The target is an addiction module antidote protein of the HigA family, from an unclassified member of Candidatus Rokubacteria, and the stretch used here may be one domain of it. Proteins of this family are the antitoxin halves of toxin-antitoxin pairs. The binder is a nanobody, a single antibody domain that reaches its target mostly through three loops, CDR1, CDR2 and CDR3. Structures and outcomes alike come from computation: nothing here has been tested in a laboratory, and every effect on binding is a model's prediction.

Target sequence: MKPRHPIHPGEILLEEFLRPAGLHQRQLAAKLGWTAAKLNELVKGKRGVTADSALDLAKALGTSPELWMNLQMMWDLRRAEIRRKAS

Starting nanobody: QVQLVESGGGLVQAGDSLRLSCAASGRTTRIYAMGWFRQALGKEREFVAVISAGGRFTYYTDSVKGRFTISRDNAKNTVYLQMNSLKPEDTAVYYCARARRPFVENGRGEEEYNYWGQGTQVTVSS

Backbone model:
């Protein structure tokens, strides 16, 4: 059985797309038309994926936009669950 | 070109464990997700498990959750399937496959994979 662990979309981007391919954040930010700061915030988990960002990522990386939106949804749901337990 | 060669199959008793290996030759597989499928006699090939390029995301078909573990060693260009608590219904030819992308949110579709191994037989007797 796998523990259900929330994974921020930025972790997927960094660990599954950037690191294995040896791609630097600056290269991807340029391809996306994003500032380096926006991409870095996503990678660090400080910024979520919006629908517009999901469309940009899908185009740049050859994924569906739903991949990114589903990751964001699961992250948000898990965070809300944790907050409710802590209150 | 990449060639995928599965090994580690065999005949075992129910409750036993086996570890399948998938060695890739040729170009790297480390930037692609890798999956395992299986085909029982007279049935269509079905998805078993997938692991992302970086190894941080795994997904399993329901019937193997908690019993099977997919892993990879990118330095050896090898993917593994640890199969514990084997059942007769796990009897099948097991295939390794390389996906087209580093991460596949729904790895069940064979169309997500563009290279396939020859398969290794796993037979689980009761």
């Amino acid at each position: 059985m796998k523990p259900r662990h929330p994974i921020h979309p930025g972790e997927i981007l960094l660990e599954e797309f950037l690191r294995p391919a040896g791609l630097h954040q600056r290269q991807l930010a340029a391809k996306l038309g994003w500032t380096a700061a926006k991409l870095n915030e996503l990678v660090k988990g400080k910024r979520g994926v919006t629908a517009d960002s999901a469309l940009d990522l899908a185009k740049a990386l050859g994924t569906s936009p739903e991949l990114w939106m589903n990751l964001q949804m699961m992250w948000d749901l898990r965070r809300a669950e944790i907050r409710r337990k802590a209150s | 070109q990449v060639q995928l060669v599965e090994s580690g199959g065999g005949l075992v008793q129910a409750g036993d464990s086996l570890r399948l290996s998938c060695a890739a030759s040729g170009r790297t597989t480390r930037i692609y997700a890798m999956g395992w499928f299986r085909q029982a006699l007279g049935k269509e090939r079905e998805f078993v498990a997938v692991i992302s390029a970086g190894g941080r995301f795994t997904y399993y078909t329901d019937s193997v959750k908690g019993r099977f573990t997919i892993s990879r060693d990118n330095a050896k260009n090898t993917v593994y399937l640890q199969m514990n608590s084997l059942k007769p219904e796990d009897t099948a030819v097991y295939y390794c496959a390389r996906a087209r992308r580093p991460f596949v949110e729904n790895g069940r579709g064979e169309e997500e994979y563009n290279y396939w191994g020859q398969g290794t037989q796993v037979t689980v007797s009761s």

Residues are numbered sequentially along each chain, not by an antibody scheme. In the starting design, CDR2 lies along a target helix rich in glutamates. The binder's Ser52 hydrogen-bonds to the target's Glu16, the backbones of Ala53 and Gly54 do the same, and Arg56 forms a salt bridge with Glu11. Beside this polar strip is a greasy one: the binder's Phe57 rests on the target's Ile12, and Phe103 in CDR3 fits among Ile12, Phe17 and Leu67. At the edges, Ile31 in CDR1 touches Pro20 and Ala21, Pro102 touches Phe17, and Glu105 hydrogen-bonds to Asn70. This design is the first reference; a new design replaces it only by scoring above it.

The first design changes arginine 30 to isoleucine, in CDR1. It scores below the reference, which stays in place. Arg30 only grazes the target's Pro20, and with Ile30 the model settles on no reliable placement from which to read contacts. The replacement trades a long, charged side chain for a shorter, greasy one, but with so little contact to begin with, the interface doesn't explain the result.

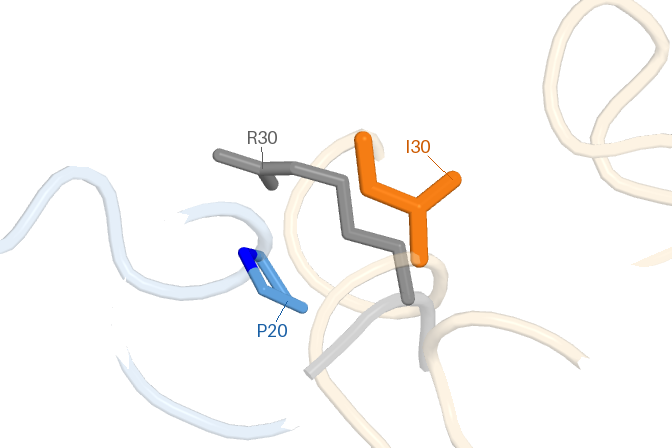
Arginine 30 to isoleucine near the target's Pro20, with the old side chain in gray, the new one in orange and the target in blue. Each close-up shows one of several predicted models, with close polar atoms joined by dashes; the description keeps to bonds found in a majority of the models.

The next design makes two replacements in CDR2: arginine 56 to tyrosine and phenylalanine 57 to leucine. Together they are computed to be favorable, and this design becomes the reference. Arg56 had its salt bridge with Glu11 and lay against Glu15. Tyr56 gives up the charge pairing but hydrogen-bonds to Glu11, adds a backbone hydrogen bond to Glu16, and lies against Ile7, Glu11, Ile12, Glu15 and Glu16. Leu57 stays on Ile12. The whole binder shifts, and Glu105 now hydrogen-bonds to Ser64, while Pro102 moves from Phe17 to Pro20. A likely reason is that tyrosine, both aromatic and polar, suits a surface that mixes greasy and acidic residues, though the pair is not separated here.

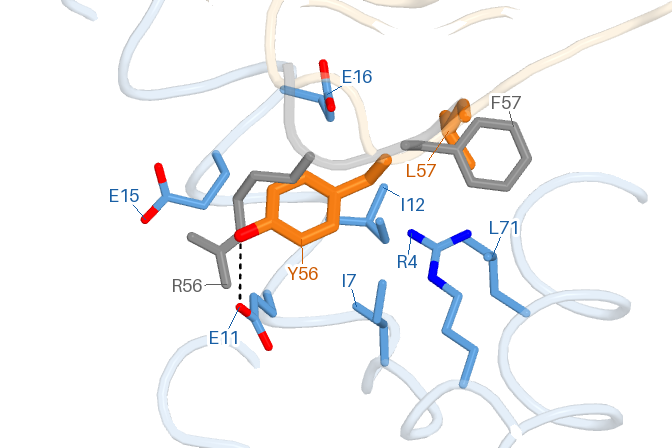
Arginine 56 to tyrosine and phenylalanine 57 to leucine, with the target's Ile7, Glu11, Ile12, Glu15 and Glu16 among the residues drawn.

Now threonine 29 becomes serine in CDR1 and leucine 57 becomes phenylalanine. The design scores below the reference and is not carried forward. Position 29 has no lasting contact with the target before or after. Phe57 spreads from Ile12 to Met1, Pro3, Glu16, Leu67 and Leu71, while Pro102 loses its hold on Pro20. Broader contact at one position evidently doesn't guarantee a better prediction, and the contacts don't show which change is responsible.

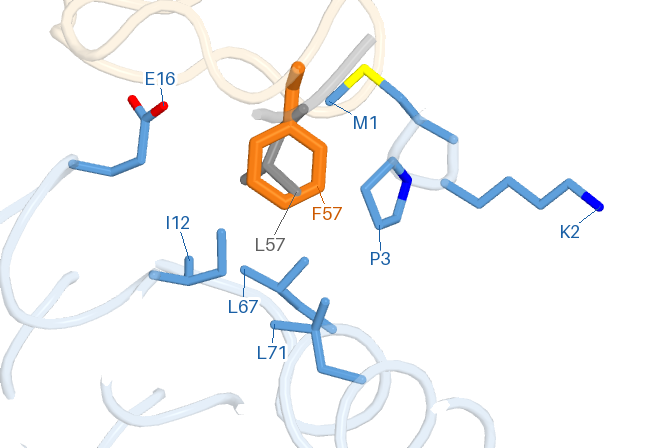
Leucine 57 to phenylalanine, with the target's Met1, Pro3, Ile12, Glu16, Leu67 and Leu71 among the residues drawn.

The following design carries a single replacement, leucine 57 to tyrosine. It is expected to reduce affinity by a large margin, so the reference stands. Leu57 rests on the target's Ile12; for Tyr57 the model offers no trustworthy arrangement. One plausible reason is polarity: tyrosine brings a hydroxyl group to a spot where the reference has a purely greasy contact.

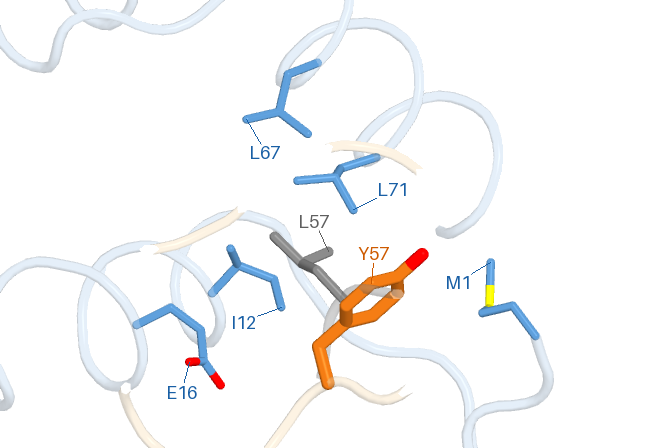
Leucine 57 to tyrosine, with the target's Met1, Ile12, Glu16, Leu67 and Leu71 drawn.

Two aromatic residues change next: tyrosine 56 to tryptophan in CDR2 and phenylalanine 103 to tyrosine in CDR3. The design scores far below the reference, which is kept. Tyr56 had been bonded to Glu11 and Glu16 and surrounded by Ile7, Ile12 and Glu15, while Phe103 sat against Phe17, Thr63 and Leu67. Neither new residue has a dependable modelled position. Tryptophan is bulkier and lacks tyrosine's hydroxyl, while Tyr103 adds a polar group beside greasy neighbors; either could contribute, and the design can't tell them apart.

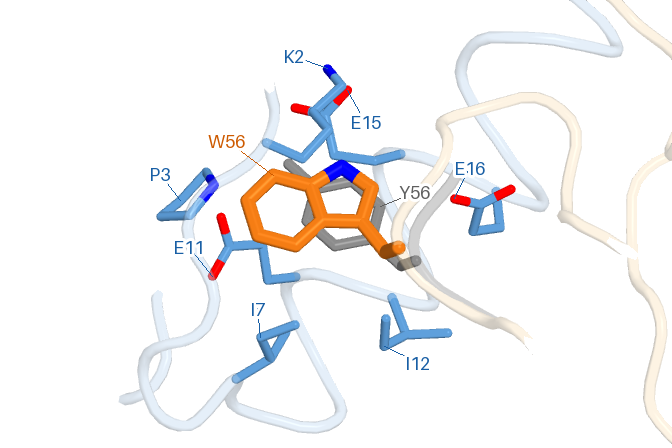
Tyrosine 56 to tryptophan, with the target's Ile7, Glu11, Ile12, Glu15 and Glu16 among the residues drawn.

In the next design, isoleucine 31 becomes threonine in CDR1 and leucine 57 becomes phenylalanine. This pair is computed to be unfavorable, and the reference is unchanged. Thr31 still rests on Pro20, as Ile31 did, and Phe57 keeps Ile12 while adding Glu16. Pro102, however, comes away from Pro20. Threonine is less greasy than isoleucine, which may weaken the fit against a proline, but the effect of Phe57 is mixed in.

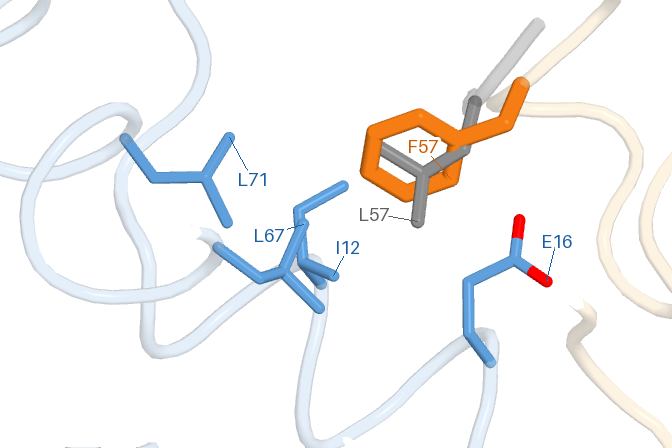
Leucine 57 to phenylalanine, with the target's Ile12, Glu16, Leu67 and Leu71 drawn.

Glutamate 105 to tryptophan, in CDR3, is the only replacement in the design that follows. It scores far below the reference and is set aside. Glu105 uses its side chain to hydrogen-bond to both the side chain and the backbone of the target's Ser64. With Trp105 no clear interface emerges. Since the replacement stands alone, the drop belongs to it, and the likely reason is the exchange of a compact acidic group for a large, mostly greasy one.

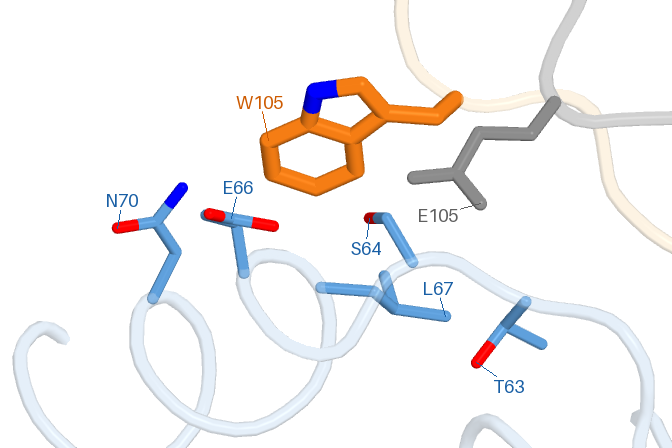
Glutamate 105 to tryptophan, with the target's Thr63, Ser64, Glu66, Leu67 and Asn70 drawn.

Glycine 54 to glutamate and tyrosine 56 to serine come together in CDR2. Affinity is expected to fall sharply, and the reference remains. Gly54 had offered a backbone hydrogen bond to Glu16, and Tyr56 its broad contact with the helix. No reliable contacts can be read for either new residue. Glu54 puts a negative charge beside the target's own glutamates, where repulsion is likely, and Ser56 is too small to replace an aromatic ring; their shares remain unknown.

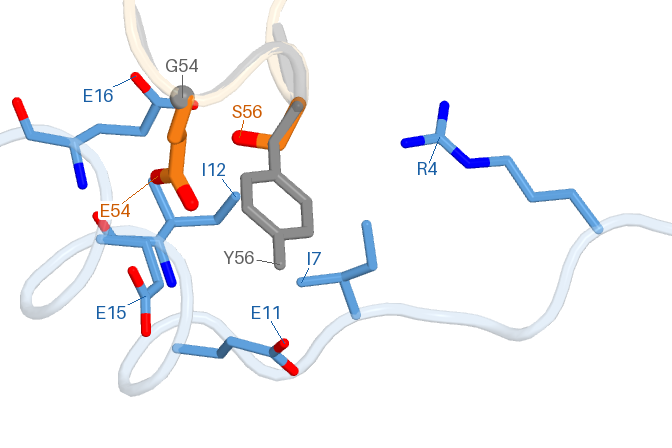
Glycine 54 to glutamate and tyrosine 56 to serine, laid onto the earlier design's pose, with the target's Glu11, Ile12, Glu15 and Glu16 among the residues drawn.

Serine 52 to arginine, in CDR2, is then paired with glutamate 105 to isoleucine, in CDR3. The design scores far below the reference, which carries on. Ser52 had hydrogen-bonded to Glu16 and Glu105 to Ser64; the model places neither replacement with confidence. Isoleucine's side chain can't form hydrogen bonds, so the loss at Ser64 is a reasonable suspect. Arg52 has the right charge for Glu16 but is much larger than serine, and its own effect can't be isolated.

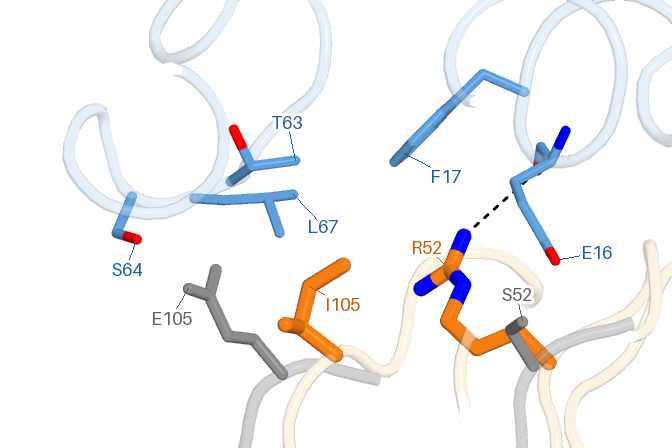
Glutamate 105 to isoleucine and serine 52 to arginine, with the target's Glu16, Phe17, Thr63, Ser64 and Leu67 drawn.

The next design returns to CDR1 with arginine 30 to glycine. It scores above the reference and takes its place. Neither Arg30 nor Gly30 holds a steady contact with the target, so the interface gives no direct explanation. Losing the charge can't be the whole story, because isoleucine removes it too and was unfavorable in the earlier background. Glycine's small size and flexibility may help the loop, but that is only a possibility.

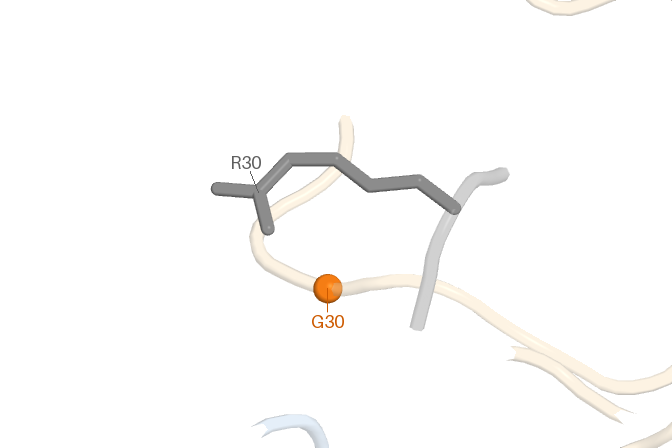
Arginine 30 to glycine, with the old binder laid onto the new pose and no target residue close enough to be drawn.

Isoleucine 51 to leucine and tyrosine 59 to tryptophan, both in CDR2, make up the following design. It is computed to be strongly unfavorable and is not kept. Position 51 has only marginal contact, with Met1 before and Arg4 after, and residue 59 rests on Met1 in both versions. The losses appear elsewhere: Ala53's backbone hydrogen bond to Glu16 disappears, and Phe103 leaves Thr63. Added bulk at position 59 might disturb the loop, but the pair leaves this open.

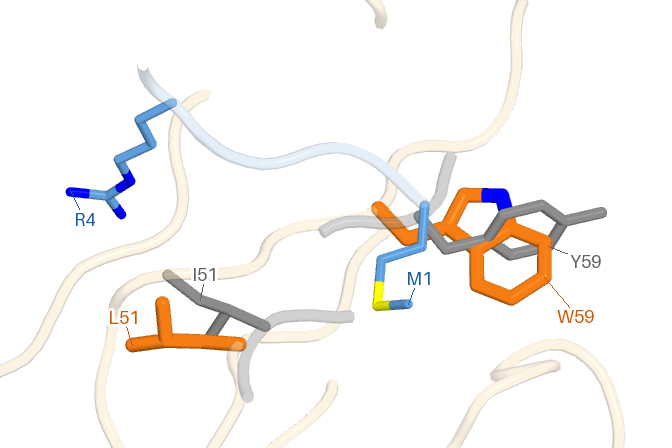
Tyrosine 59 to tryptophan and isoleucine 51 to leucine, with the target's Met1 and Arg4 drawn.

Two more CDR2 replacements follow, glycine 54 to valine and threonine 58 to glutamine. The design scores far below the reference, which is retained. Val54 keeps the backbone hydrogen bond to Glu16 and even rests against that residue. Thr58, by contrast, had a backbone-to-backbone hydrogen bond with the target's Lys2, and Gln58 has no lasting contact. That lost bond may contribute, though valine's extra bulk in place of glycine can't be excluded.

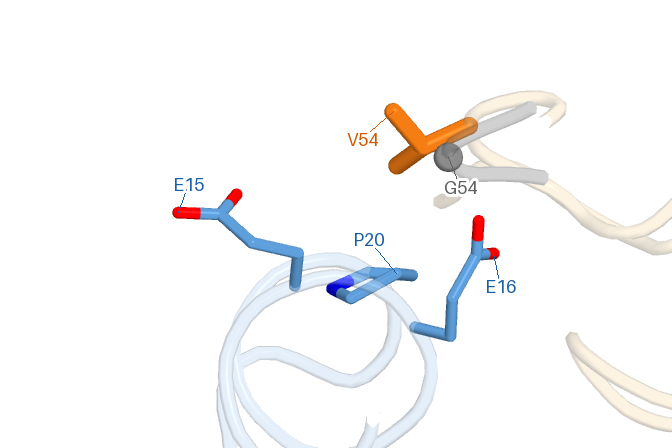
Glycine 54 to valine, with the target's Glu15, Glu16 and Pro20 drawn.

Alanine 53 to proline is next combined with leucine 57 to isoleucine. Affinity is expected to drop by a wide margin, and the reference stays. Pro53 still touches Pro20 but loses the backbone hydrogen bond to Glu16 that Ala53 made. Ile57 keeps only Ile12, where Leu57 in the current reference also reaches Met1 and Pro3. The binder shifts, bringing Ile31 onto Pro20 and taking Pro102 off it. Proline's rigid ring probably costs the backbone bond, but Ile57 may share the blame.

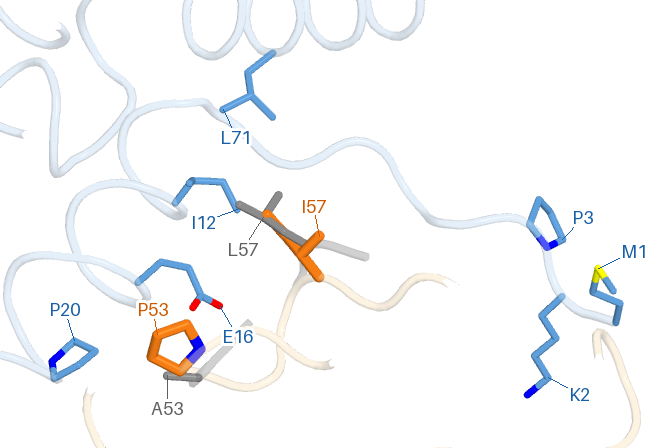
Leucine 57 to isoleucine and alanine 53 to proline, with the target's Met1, Pro3, Ile12, Glu16 and Pro20 among the residues drawn.

In CDR3, phenylalanine 103 becomes methionine and valine 104 becomes phenylalanine. The design scores far below the reference and goes no further. Met103 keeps its neighbors Met1, Phe17 and Leu67, losing only Thr63, and residue 104 merely grazes Met1 either way. Such small differences don't account for so large a drop. Losing the aromatic ring at 103 is one possible cause, the bulkier residue at 104 another.

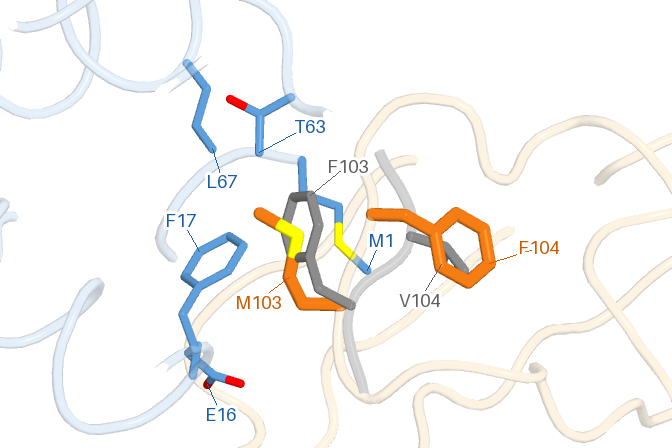
Phenylalanine 103 to methionine and valine 104 to phenylalanine, with the target's Met1, Glu16, Phe17, Thr63 and Leu67 drawn.

Leucine 57 to proline stands alone in the next design. It is computed to be far less favorable than the reference, which is kept. Leu57 lies against Met1, Pro3 and Ile12, and Pro57 yields no pose worth interpreting. Proline is nonpolar too, so greasiness alone is not enough here; its rigidity and smaller reach are the likely trouble.

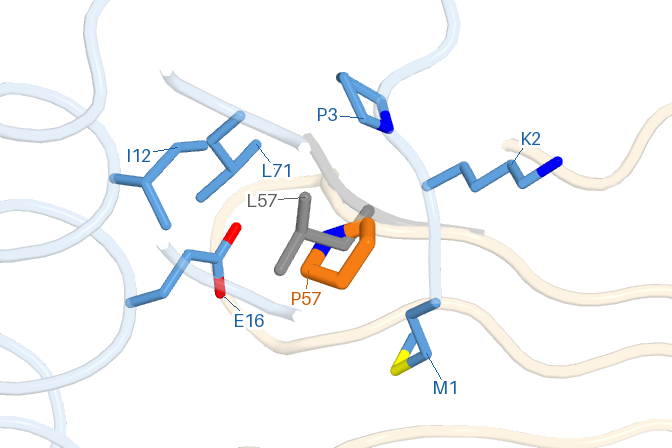
Leucine 57 to proline, laid onto the earlier design's pose, with the target's Met1, Pro3, Ile12, Glu16 and Leu71 among the residues drawn.

The design after that joins leucine 57 to phenylalanine with proline 102 to asparagine. It scores above the reference and becomes the new one. Phe57 gives up Met1 and Pro3 but keeps Ile12 and gains Glu16. Asn102 holds Pro20 and adds Ala21, while Ile31 gains both packing and a backbone-to-backbone hydrogen bond with Pro20. Phe103 loses Thr63. Firmer contact around Pro20 may help. Phe57 appeared in two unfavorable designs with other partners, which hints that Asn102 matters, but no design tests it alone.

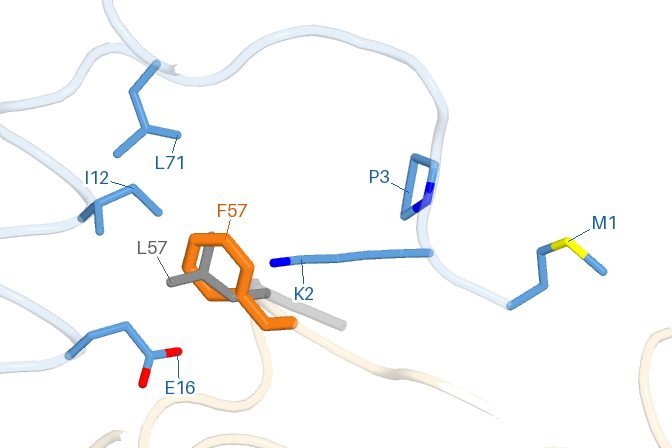
Leucine 57 to phenylalanine, with the target's Met1, Pro3, Ile12, Glu16 and Leu71 among the residues drawn.

Glycine 55 to alanine, in CDR2, is a single replacement. It scores below the reference, which remains. The backbone hydrogen bond from residue 55 to Glu16 survives, and Phe57 even gains contact with Leu71. The listed contacts therefore don't explain the result; the added methyl group may slightly strain a tight loop.

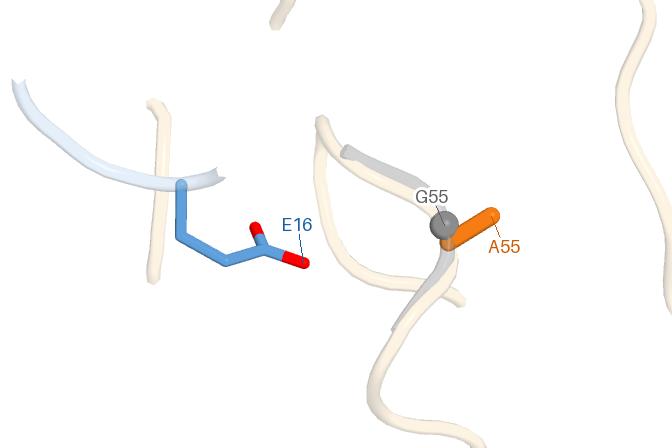
Glycine 55 to alanine, with the target's Glu16 drawn.

Tyrosine 56 to valine and phenylalanine 103 to tryptophan are made together in another design. It is expected to reduce affinity greatly, so the reference holds. Val56 keeps a backbone hydrogen bond and packing at Glu16 but loses the bond to Glu11 and the contacts with Ile7, Ile12 and Glu15. Trp103 finds no stable contact, where Phe103 had Glu16, Phe17 and Leu67. Asn102 also leaves Pro20, and Glu105 loses its bond to Ser64's backbone. Valine has neither the ring nor the hydroxyl of tyrosine, and tryptophan may be too large for its site, but the two effects can't be divided.

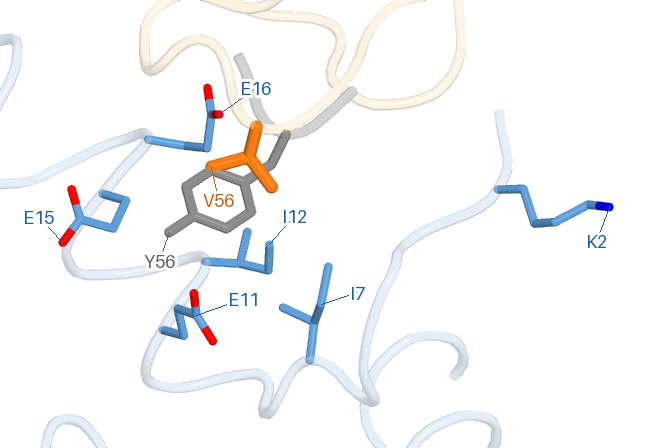
Tyrosine 56 to valine, with the target's Ile7, Glu11, Ile12, Glu15 and Glu16 among the residues drawn.

The overall best is the design with Gly30, Tyr56 and Asn102, in which position 57 has returned to its original phenylalanine. It is predicted to be far better than the starting design, with a confidently modelled interface.

Best design: QVQLVESGGGLVQAGDSLRLSCAASGRTTGIYAMGWFRQALGKEREFVAVISAGGYFTYYTDSVKGRFTISRDNAKNTVYLQMNSLKPEDTAVYYCARARRNFVENGRGEEEYNYWGQGTQVTVSS

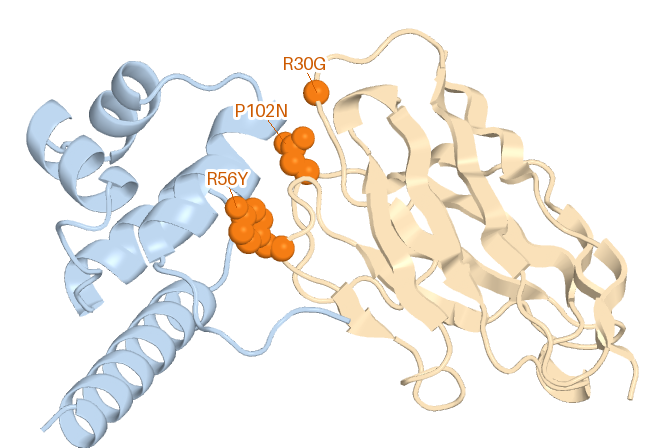
The whole final complex, with the target in pale blue, the binder in pale orange and the side chains that differ from the start shown as orange spheres.

Taken together, the predictions favor a binder that meets both characters of this surface, its line of glutamates and the greasy patches beside it. The center is position 56, where tyrosine combines an aromatic face with a hydrogen bond to Glu11; tryptophan, serine and valine all fare far worse there, though always alongside another replacement. Around it, CDR2 should stay compact so that its backbone at 53, 54 and 55 can bond to Glu16. Gly55 is favored over alanine by a direct comparison, while the cases against bulk or negative charge at 54 and proline at 53 come from paired changes.

Position 57 needs a greasy side chain facing Ile12. Leucine and phenylalanine both appear in favorable designs, and tyrosine and proline are clearly disfavored. Position 103 seems to want phenylalanine against Phe17 and Leu67, since every design that changes it does far worse, but none changes it alone. Position 105 should keep its glutamate to bond with Ser64; tryptophan fails there on its own.

Near Pro20, isoleucine at 31 and asparagine at 102 look suitable, with the doubt that paired changes leave. At position 30, glycine is favored over arginine and isoleucine is not, for reasons the contacts don't reveal. The broader caution is that more contact, or contact preserved, doesn't by itself mean a better prediction.